A tryptophan in a loop, just past a strand bearing two arginines, is the most distinctive residue of this site on the POTRA domain of cell division protein FtsQ from Nitrosospira multiformis. The binder was a 115-residue nanobody. Every structure and outcome here was computed, and no affinity was measured.

Target sequence: LPLKEVHIRSNSGSGELRHVTREQVSDVVHREVGGNFLTIDLEAARHTFEKLAWVRVASVRRIWPNGLDVVVEEH

Starting nanobody: QVQLQESGGGLVQAGGSLRLSCAVSGISSSDYDMYWYRQAPGKQRELVAIIYEDGNPGYADSAKGRFTISRDNTKNTVYLQMDNLKPEDTAVYYCNAERGFRSYWGQGTQVTVSS

Backbone model:
Amino acid sequence: LPLKEVHIRSNSGSGELRHVTREQVSDVVHREVGGNFLTIDLEAARHTFEKLAWVRVASVRRIWPNGLDVVVEEH
Amino acid sequence: QVQLQESGGGLVQAGGSLRLSCAVSGISSSDYDMYWYRQAPGKQRELVAIIYEDGNPGYADSAKGRFTISRDNTKNTVYLQMDNLKPEDTAVYYCNAERGFRSYWGQGTQVTVSS
């Protein structure tokens, strides 16, 4: 079951990302997902997002049936 | 201390039924997205079913129509009713609680479906 939607936003009041780019997020998702929504490891994905230079904390939640909601707290 | 304890696994013939339970302590299961995963030998762990904190369920295609996830808030317990079991359902089944950056896992319960 391929991953079709990734929603990325900041936990700031505006929800707008100022430093982290959608391309950086897309790259992490593609590496961590391995092409299958059912087998994604949410904890591993969260930790990989938190390795990005501007990300202090990341939250990753599945959106049924084949999406992810990623919320980041930027530095 | 947070603990998720699975039970209800066992050996069943194809076509049979089992109900798995996940007893939750240390957190309220209604505050978390609750998952059932399974892992067969030599395969990746895969999602079977989810029940969101608001009670909405989701099912993998392999489980649709045969499995039902539910939650009893008075017992802080999540269930997976598995009907019409098939040999390919043989796996260790894991309960998992997720809320963004927090994740808790049970130890798993074995389900074996004989033909």

Numbering runs sequentially along each chain, without an antibody scheme. In the starting model, the nanobody's Leu47, Ile50 and Tyr52 gathered around that tryptophan, the target's Trp64, while its Asp33 and Glu53 formed salt bridges with the target's Arg61. Each trial was made on the best design so far, called the working design.

## Trial 1: positions 52 and 98

The variant with tyrosine 52 to phenylalanine in CDR2 and glutamate 98 to glycine in CDR3 showed poorer predicted binding. Tyr52 had rested against the target's Arg61 and Trp64 and hydrogen-bonded to the backbone of Arg62 and Trp64, while Glu98 had touched the target's Leu42. Phenylalanine lacks the hydroxyl and glycine has no side chain, so either swap could have mattered. The variant could not be placed reliably.

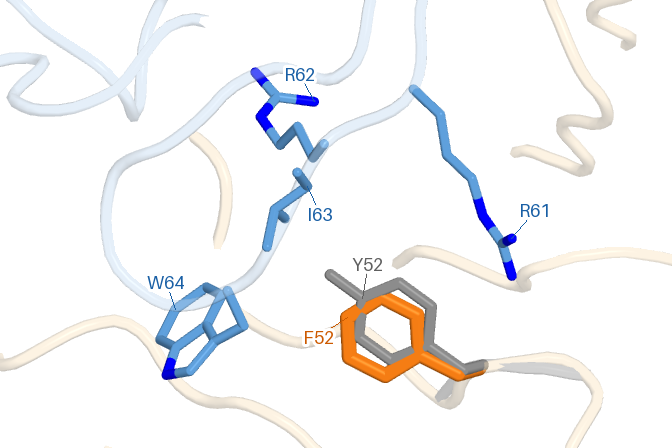
Tyrosine 52 to phenylalanine, overlaid on the earlier pose near the target's Arg61, Arg62 and Trp64, with the old side chain gray, the new one orange and target residues blue. Here and below, any dashes link polar atoms that lie close in one sampled model; the discussion ignores those that don't recur across predictions.

## Trial 2: position 58

With glycine 58 to leucine in CDR2, predicted association was less favorable than for the working design. Gly58 had only grazed the target's Trp64. Leucine may have crowded that spot or strained the backbone, but no dependable pose emerged to check.

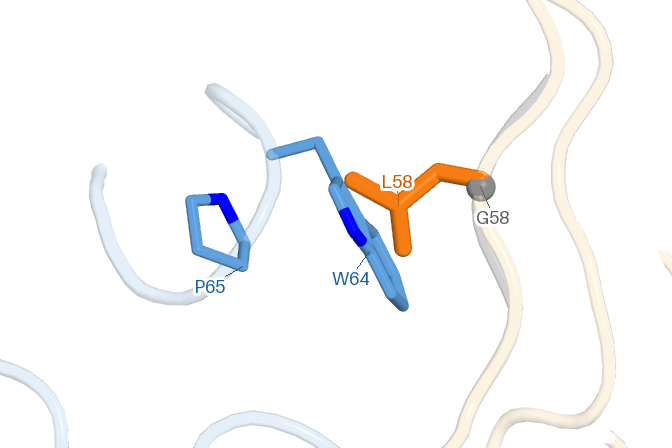
Glycine 58 to leucine, overlaid on the earlier pose beside the target's Trp64 and Pro65.

## Trial 3: position 52

Tyrosine 52 to lysine gave weaker predicted binding than the working design. The new pose was uncertain, but the swap removed the ring lying against the target's Trp64 and put a positive charge near its Arg61 and Arg62. Both plausibly hurt.

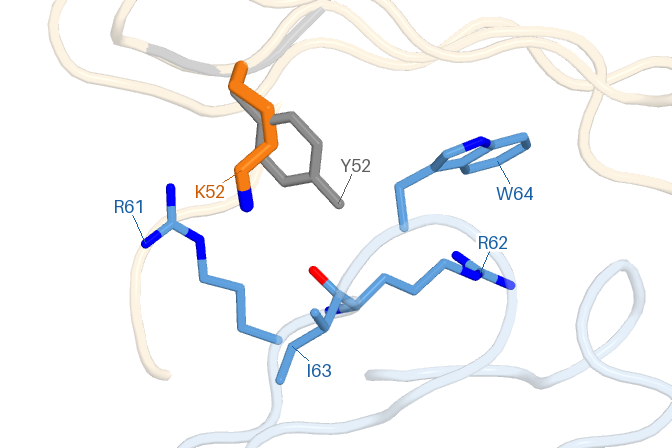
Tyrosine 52 to lysine, overlaid on the earlier pose near the target's Arg61, Arg62 and Trp64.

## Trial 4: positions 98 and 100

The variant with glutamate 98 to leucine and glycine 100 to leucine, both in CDR3, was predicted to bind worse. Glu98 had met the target's Leu42, and Gly100 had brushed its Arg46, Ser59 and Val60. Lost charge or added bulk might be responsible, and without a trustworthy pose neither could be singled out.

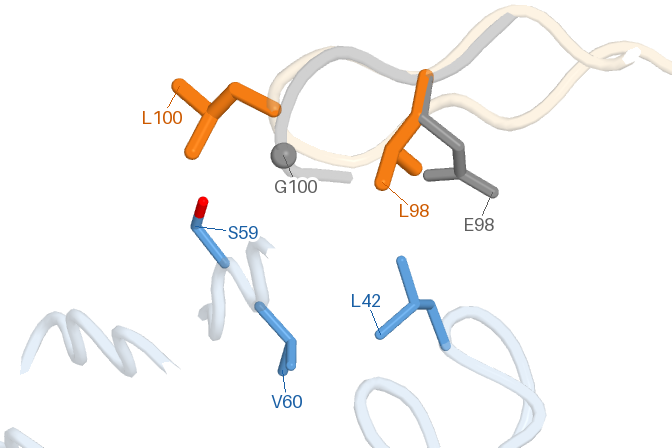
The leucine swaps at 98 and 100, overlaid on the earlier pose near the target's Leu42, Ser59 and Val60.

## Trial 5: position 53

Glutamate 53 to tyrosine in CDR2 showed poorer predicted binding. Tyrosine cannot reproduce the salt bridge with the target's Arg61, and its large ring may also have fitted badly. The model did not settle on a pose.

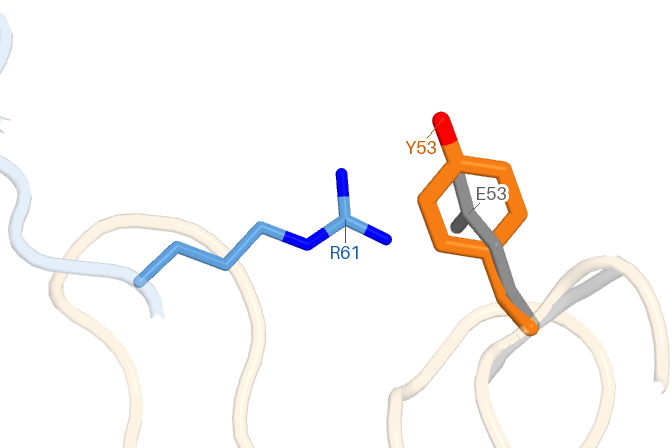
Glutamate 53 to tyrosine, overlaid on the earlier pose beside the target's Arg61.

## Trial 6: positions 35 and 58

For tyrosine 35 to aspartate in CDR1 with glycine 58 to methionine, modelled association was disfavored. Tyr35 had leaned on the target's Arg62, and Gly58 had skimmed its Trp64. No reliable placement resulted. The outcome echoed leucine at 58, though the aspartate may have contributed.

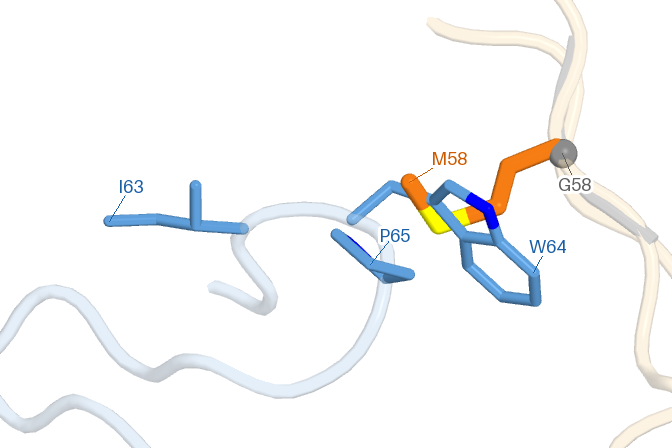
Glycine 58 to methionine, overlaid on the earlier pose near the target's Ile63, Trp64 and Pro65.

## Trial 7: positions 52 and 101

Against the working design, tyrosine 52 to tryptophan with phenylalanine 101 to leucine in CDR3 was predicted to bind more weakly. Tryptophan is larger than tyrosine and lacks the hydroxyl suited to the target's backbone at Arg62 and Trp64. Phe101 had made only glancing contact with the target's Arg46, Ala58 and Ser59. The pose was unresolved, and the starting design remained the working design.

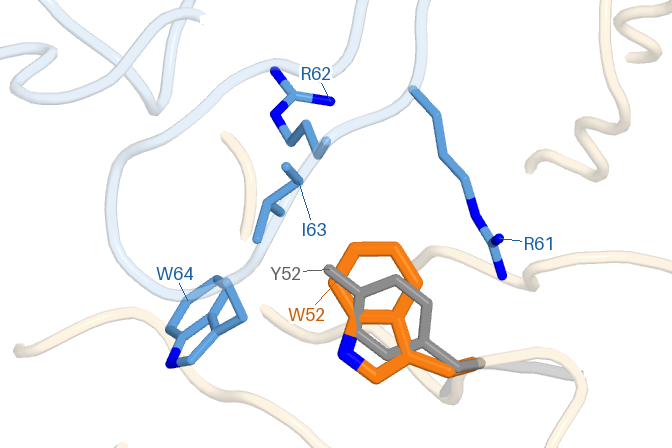
Tyrosine 52 to tryptophan, overlaid on the earlier pose near the target's Arg61, Arg62 and Trp64.

## Trial 8: positions 35 and 101

The variant with tyrosine 35 to asparagine and phenylalanine 101 to arginine was predicted to bind better. Arg101 reached further than phenylalanine, lying along the target's Arg46 and Val57 and forming a salt bridge with its Glu50. Those gains may have outweighed the like charge on Arg46. Asn35 gave up the contact with the target's Arg62, and Glu98 left the target's Leu42. Neither swap was tested alone, and both entered the working design.

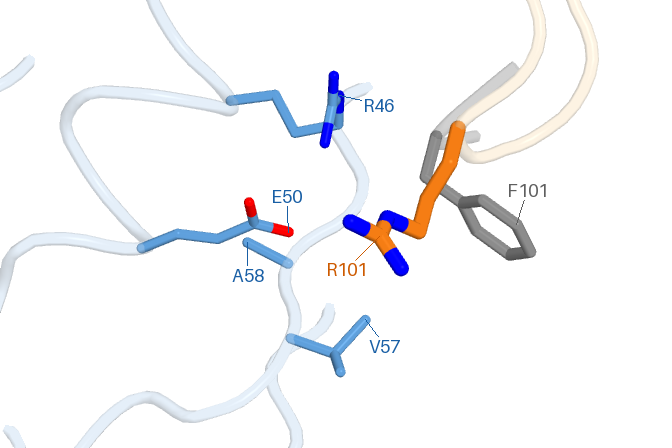
Phenylalanine 101 to arginine, with the target's Arg46, Glu50, Val57 and Ala58.

## Trial 9: position 101

Arginine 101 to tryptophan showed essentially unchanged predicted binding. The ring lay across the target's strand at Val57, Ala58 and Ser59, and Glu98 regained the target's Leu42. That packing, plus relief from charge repulsion, apparently balanced the lost salt bridge. The working design kept arginine.

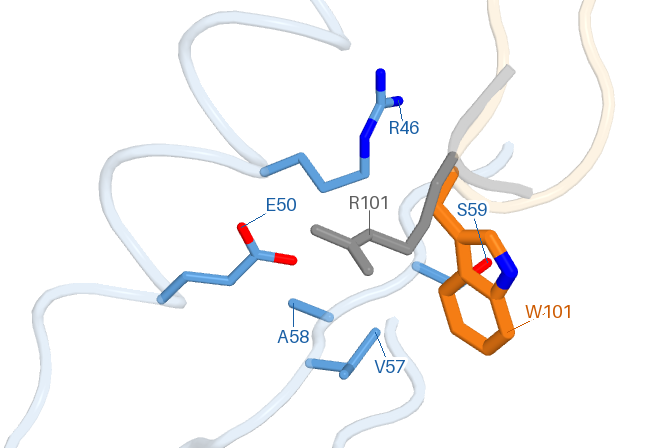
Arginine 101 to tryptophan, with the target's Arg46, Glu50, Val57, Ala58 and Ser59.

## Trial 10: position 59

With tyrosine 59 to arginine in CDR2, predicted association was less favorable. Tyr59 had been at the fringe of the target's Trp64, and the variant had no dependable pose. So light a contact did not explain the result.

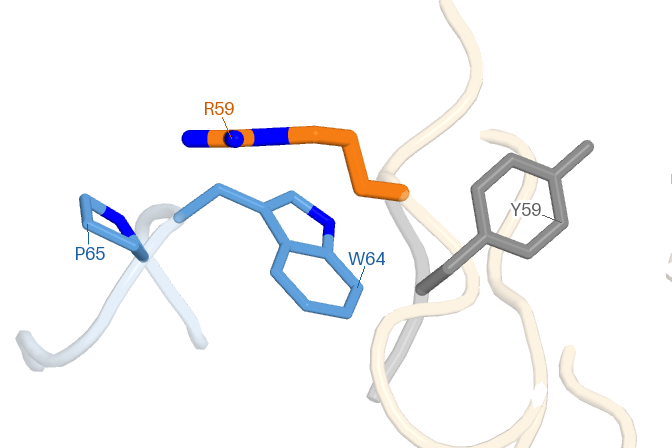
Tyrosine 59 to arginine, near the target's Trp64 and Pro65.

## Trial 11: positions 99 and 101

Arginine 99 to aspartate with arginine 101 to tyrosine, both in CDR3, gave far tighter predicted binding than the working design. Arg99 had held no lasting contact, whereas the backbone of Asp99 hydrogen-bonded to the target's Arg61. Tyr101 gave up the Glu50 salt bridge but covered the target's Val57, Ala58 and Ser59.

The target's Arg46 gained hydrogen bonds from the backbone of Gly100 and Tyr101 and a salt bridge with Glu98, which also returned to the target's Leu42. Tyr52 lost its contact with the target's Arg61. Making CDR3 less positive probably let it settle between these arginines, although the credit belongs to the pair. Both swaps were carried forward.

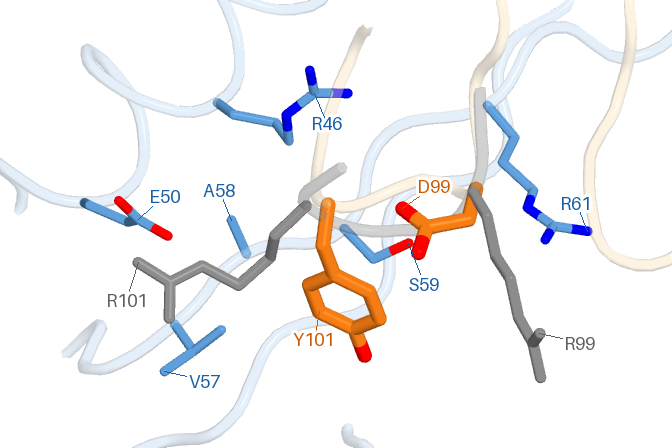
Arginine 99 to aspartate and arginine 101 to tyrosine, with the target's Arg46, Val57, Ala58, Ser59 and Arg61.

## Trial 12: positions 52 and 101

The variant with tyrosine 52 to valine and tyrosine 101 to asparagine was predicted to bind worse. Val52 kept neither the hydrogen bonds to the target's backbone nor the contact with its Trp64. Asn101 merely brushed the target's Arg46, Ala58 and Ser59. Both side chains were probably too small to replace the rings.

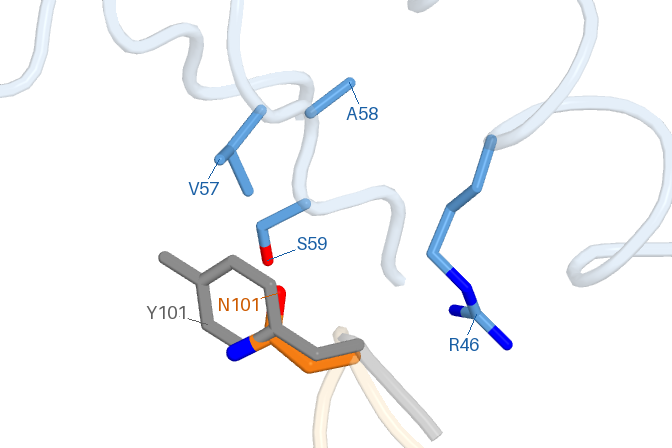
Tyrosine 101 to asparagine, with the target's Arg46, Val57, Ala58 and Ser59.

## Trial 13: positions 53 and 101

Glutamate 53 to glycine with tyrosine 101 to phenylalanine showed about the same predicted binding. Phe101 preserved tyrosine's contacts, suggesting that the hydroxyl mattered little. Gly53 lost the salt bridge with the target's Arg61, so that bridge looked dispensable here, and bulk may have been the trouble in trial 5. Neither swap was kept.

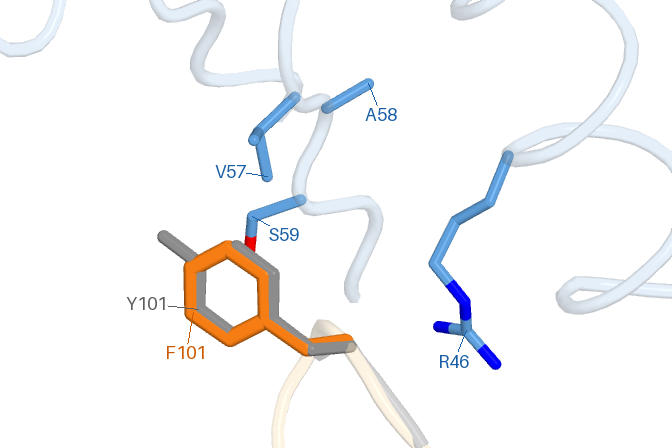
Tyrosine 101 to phenylalanine, with the target's Arg46, Val57, Ala58 and Ser59.

## Trial 14: positions 98 and 99

For glutamate 98 to tyrosine with aspartate 99 to threonine, modelled association was disfavored. Tyr98 touched the target's Leu42, Val60 and Arg61 and hydrogen-bonded to the Val60 backbone, while Thr99 kept the backbone bond to Arg61. However, the target's Arg46 lost its salt bridge and its hydrogen bonds with Gly100 and Ser103, gaining only packing from Tyr101. The nanobody's Asp31 replaced Glu53 at the target's Arg61. Extra packing apparently could not make up for removing both acids.

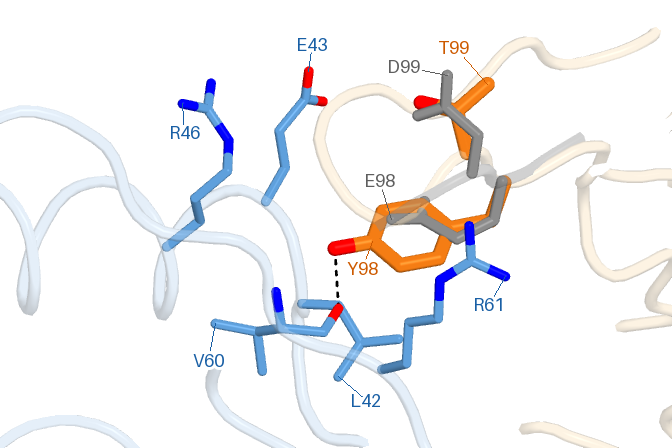
Glutamate 98 to tyrosine and aspartate 99 to threonine, with the target's Leu42, Arg46, Val60 and Arg61.

## Trial 15: position 98

Glutamate 98 to aspartate gave tighter predicted binding than the working design. Asp98 kept the salt bridge with the target's Arg46 but no longer touched its Leu42, and Tyr101 and Ser103 lost their hydrogen bonds to Arg46. These losses did not explain the gain, though a shorter, less flexible acid may hold the bridge more economically. The swap joined the working design.

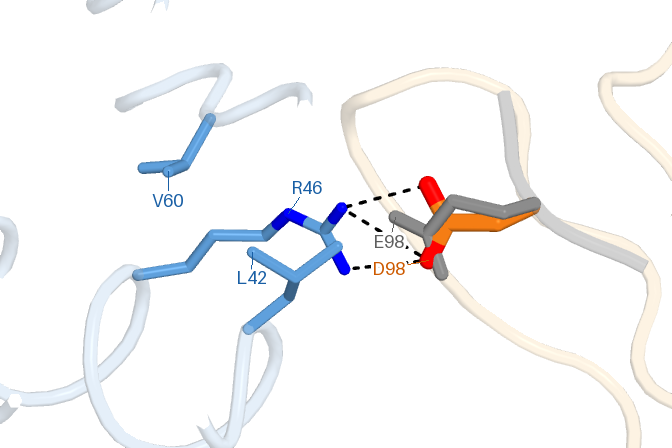
Glutamate 98 to aspartate, with the target's Leu42, Arg46 and Val60.

## Trial 16: position 98

The aspartate 98 to glycine variant was predicted to bind worse. The salt bridge with the target's Arg46 disappeared, as did Gly100's backbone bonds to the target's Arg46 and Ser59 and Ser103's contact with its Glu43. Tyr101 regained its backbone bond to Arg46. The acid therefore seemed to help position the whole loop, and it was retained.

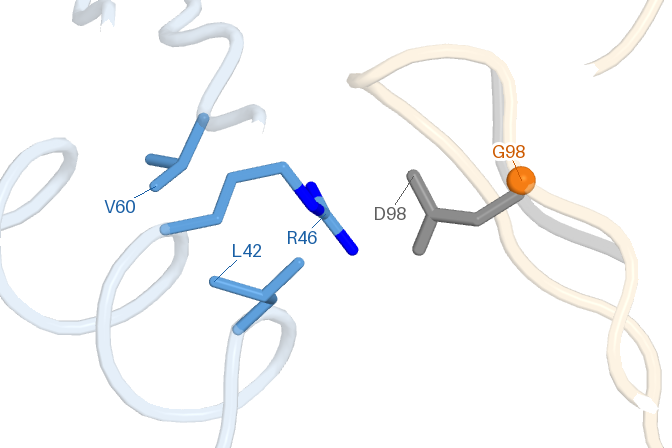
Aspartate 98 to glycine, with the target's Leu42, Arg46 and Val60.

## The final design and what the site favors

The best design came from trial 15 and differed from the start at Asn35, Asp98, Asp99 and Tyr101. Its predicted binding was far better than the starting design's, with moderate confidence in the modelled interface.

Final nanobody: QVQLQESGGGLVQAGGSLRLSCAVSGISSSDYDMNWYRQAPGKQRELVAIIYEDGNPGYADSAKGRFTISRDNTKNTVYLQMDNLKPEDTAVYYCNADDGYRSYWGQGTQVTVSS

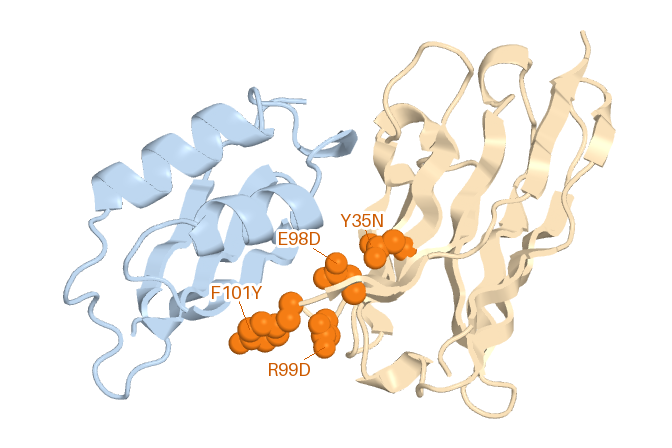
The final complex, with the target pale blue, the nanobody pale orange and side chains that differ from the start as orange spheres.

Around the target's Trp64, the predictions favored tyrosine at nanobody position 52, where it supplied both a ring and hydrogen bonds to the target's backbone. Every variant replacing it fared worse, although only lysine was tested alone. The nanobody's Leu47 and Ala60 against the target's Leu38, Ile50 against Trp64, Tyr37 against Arg62 and Asp33 against Arg61 persisted but were never varied.

In CDR3, the predictions favored an acid at 98 facing the target's helical Arg46, with aspartate ahead of glutamate. They also favored Asp99 together with an aromatic residue at 101, tyrosine or probably phenylalanine, over the target's Val57 to Ser59. Between them, Gly100 bonded through its backbone to the target's Arg46, Ser59 and Val60, which argues for leaving it small.

The predictions disfavored bulk at nanobody positions 53 and 58, lysine at 52, arginine at 59 and loss of the acid at 98. Arginines at both 99 and 101 were also a poorer predicted match for this arginine-rich surface than an acid and a ring.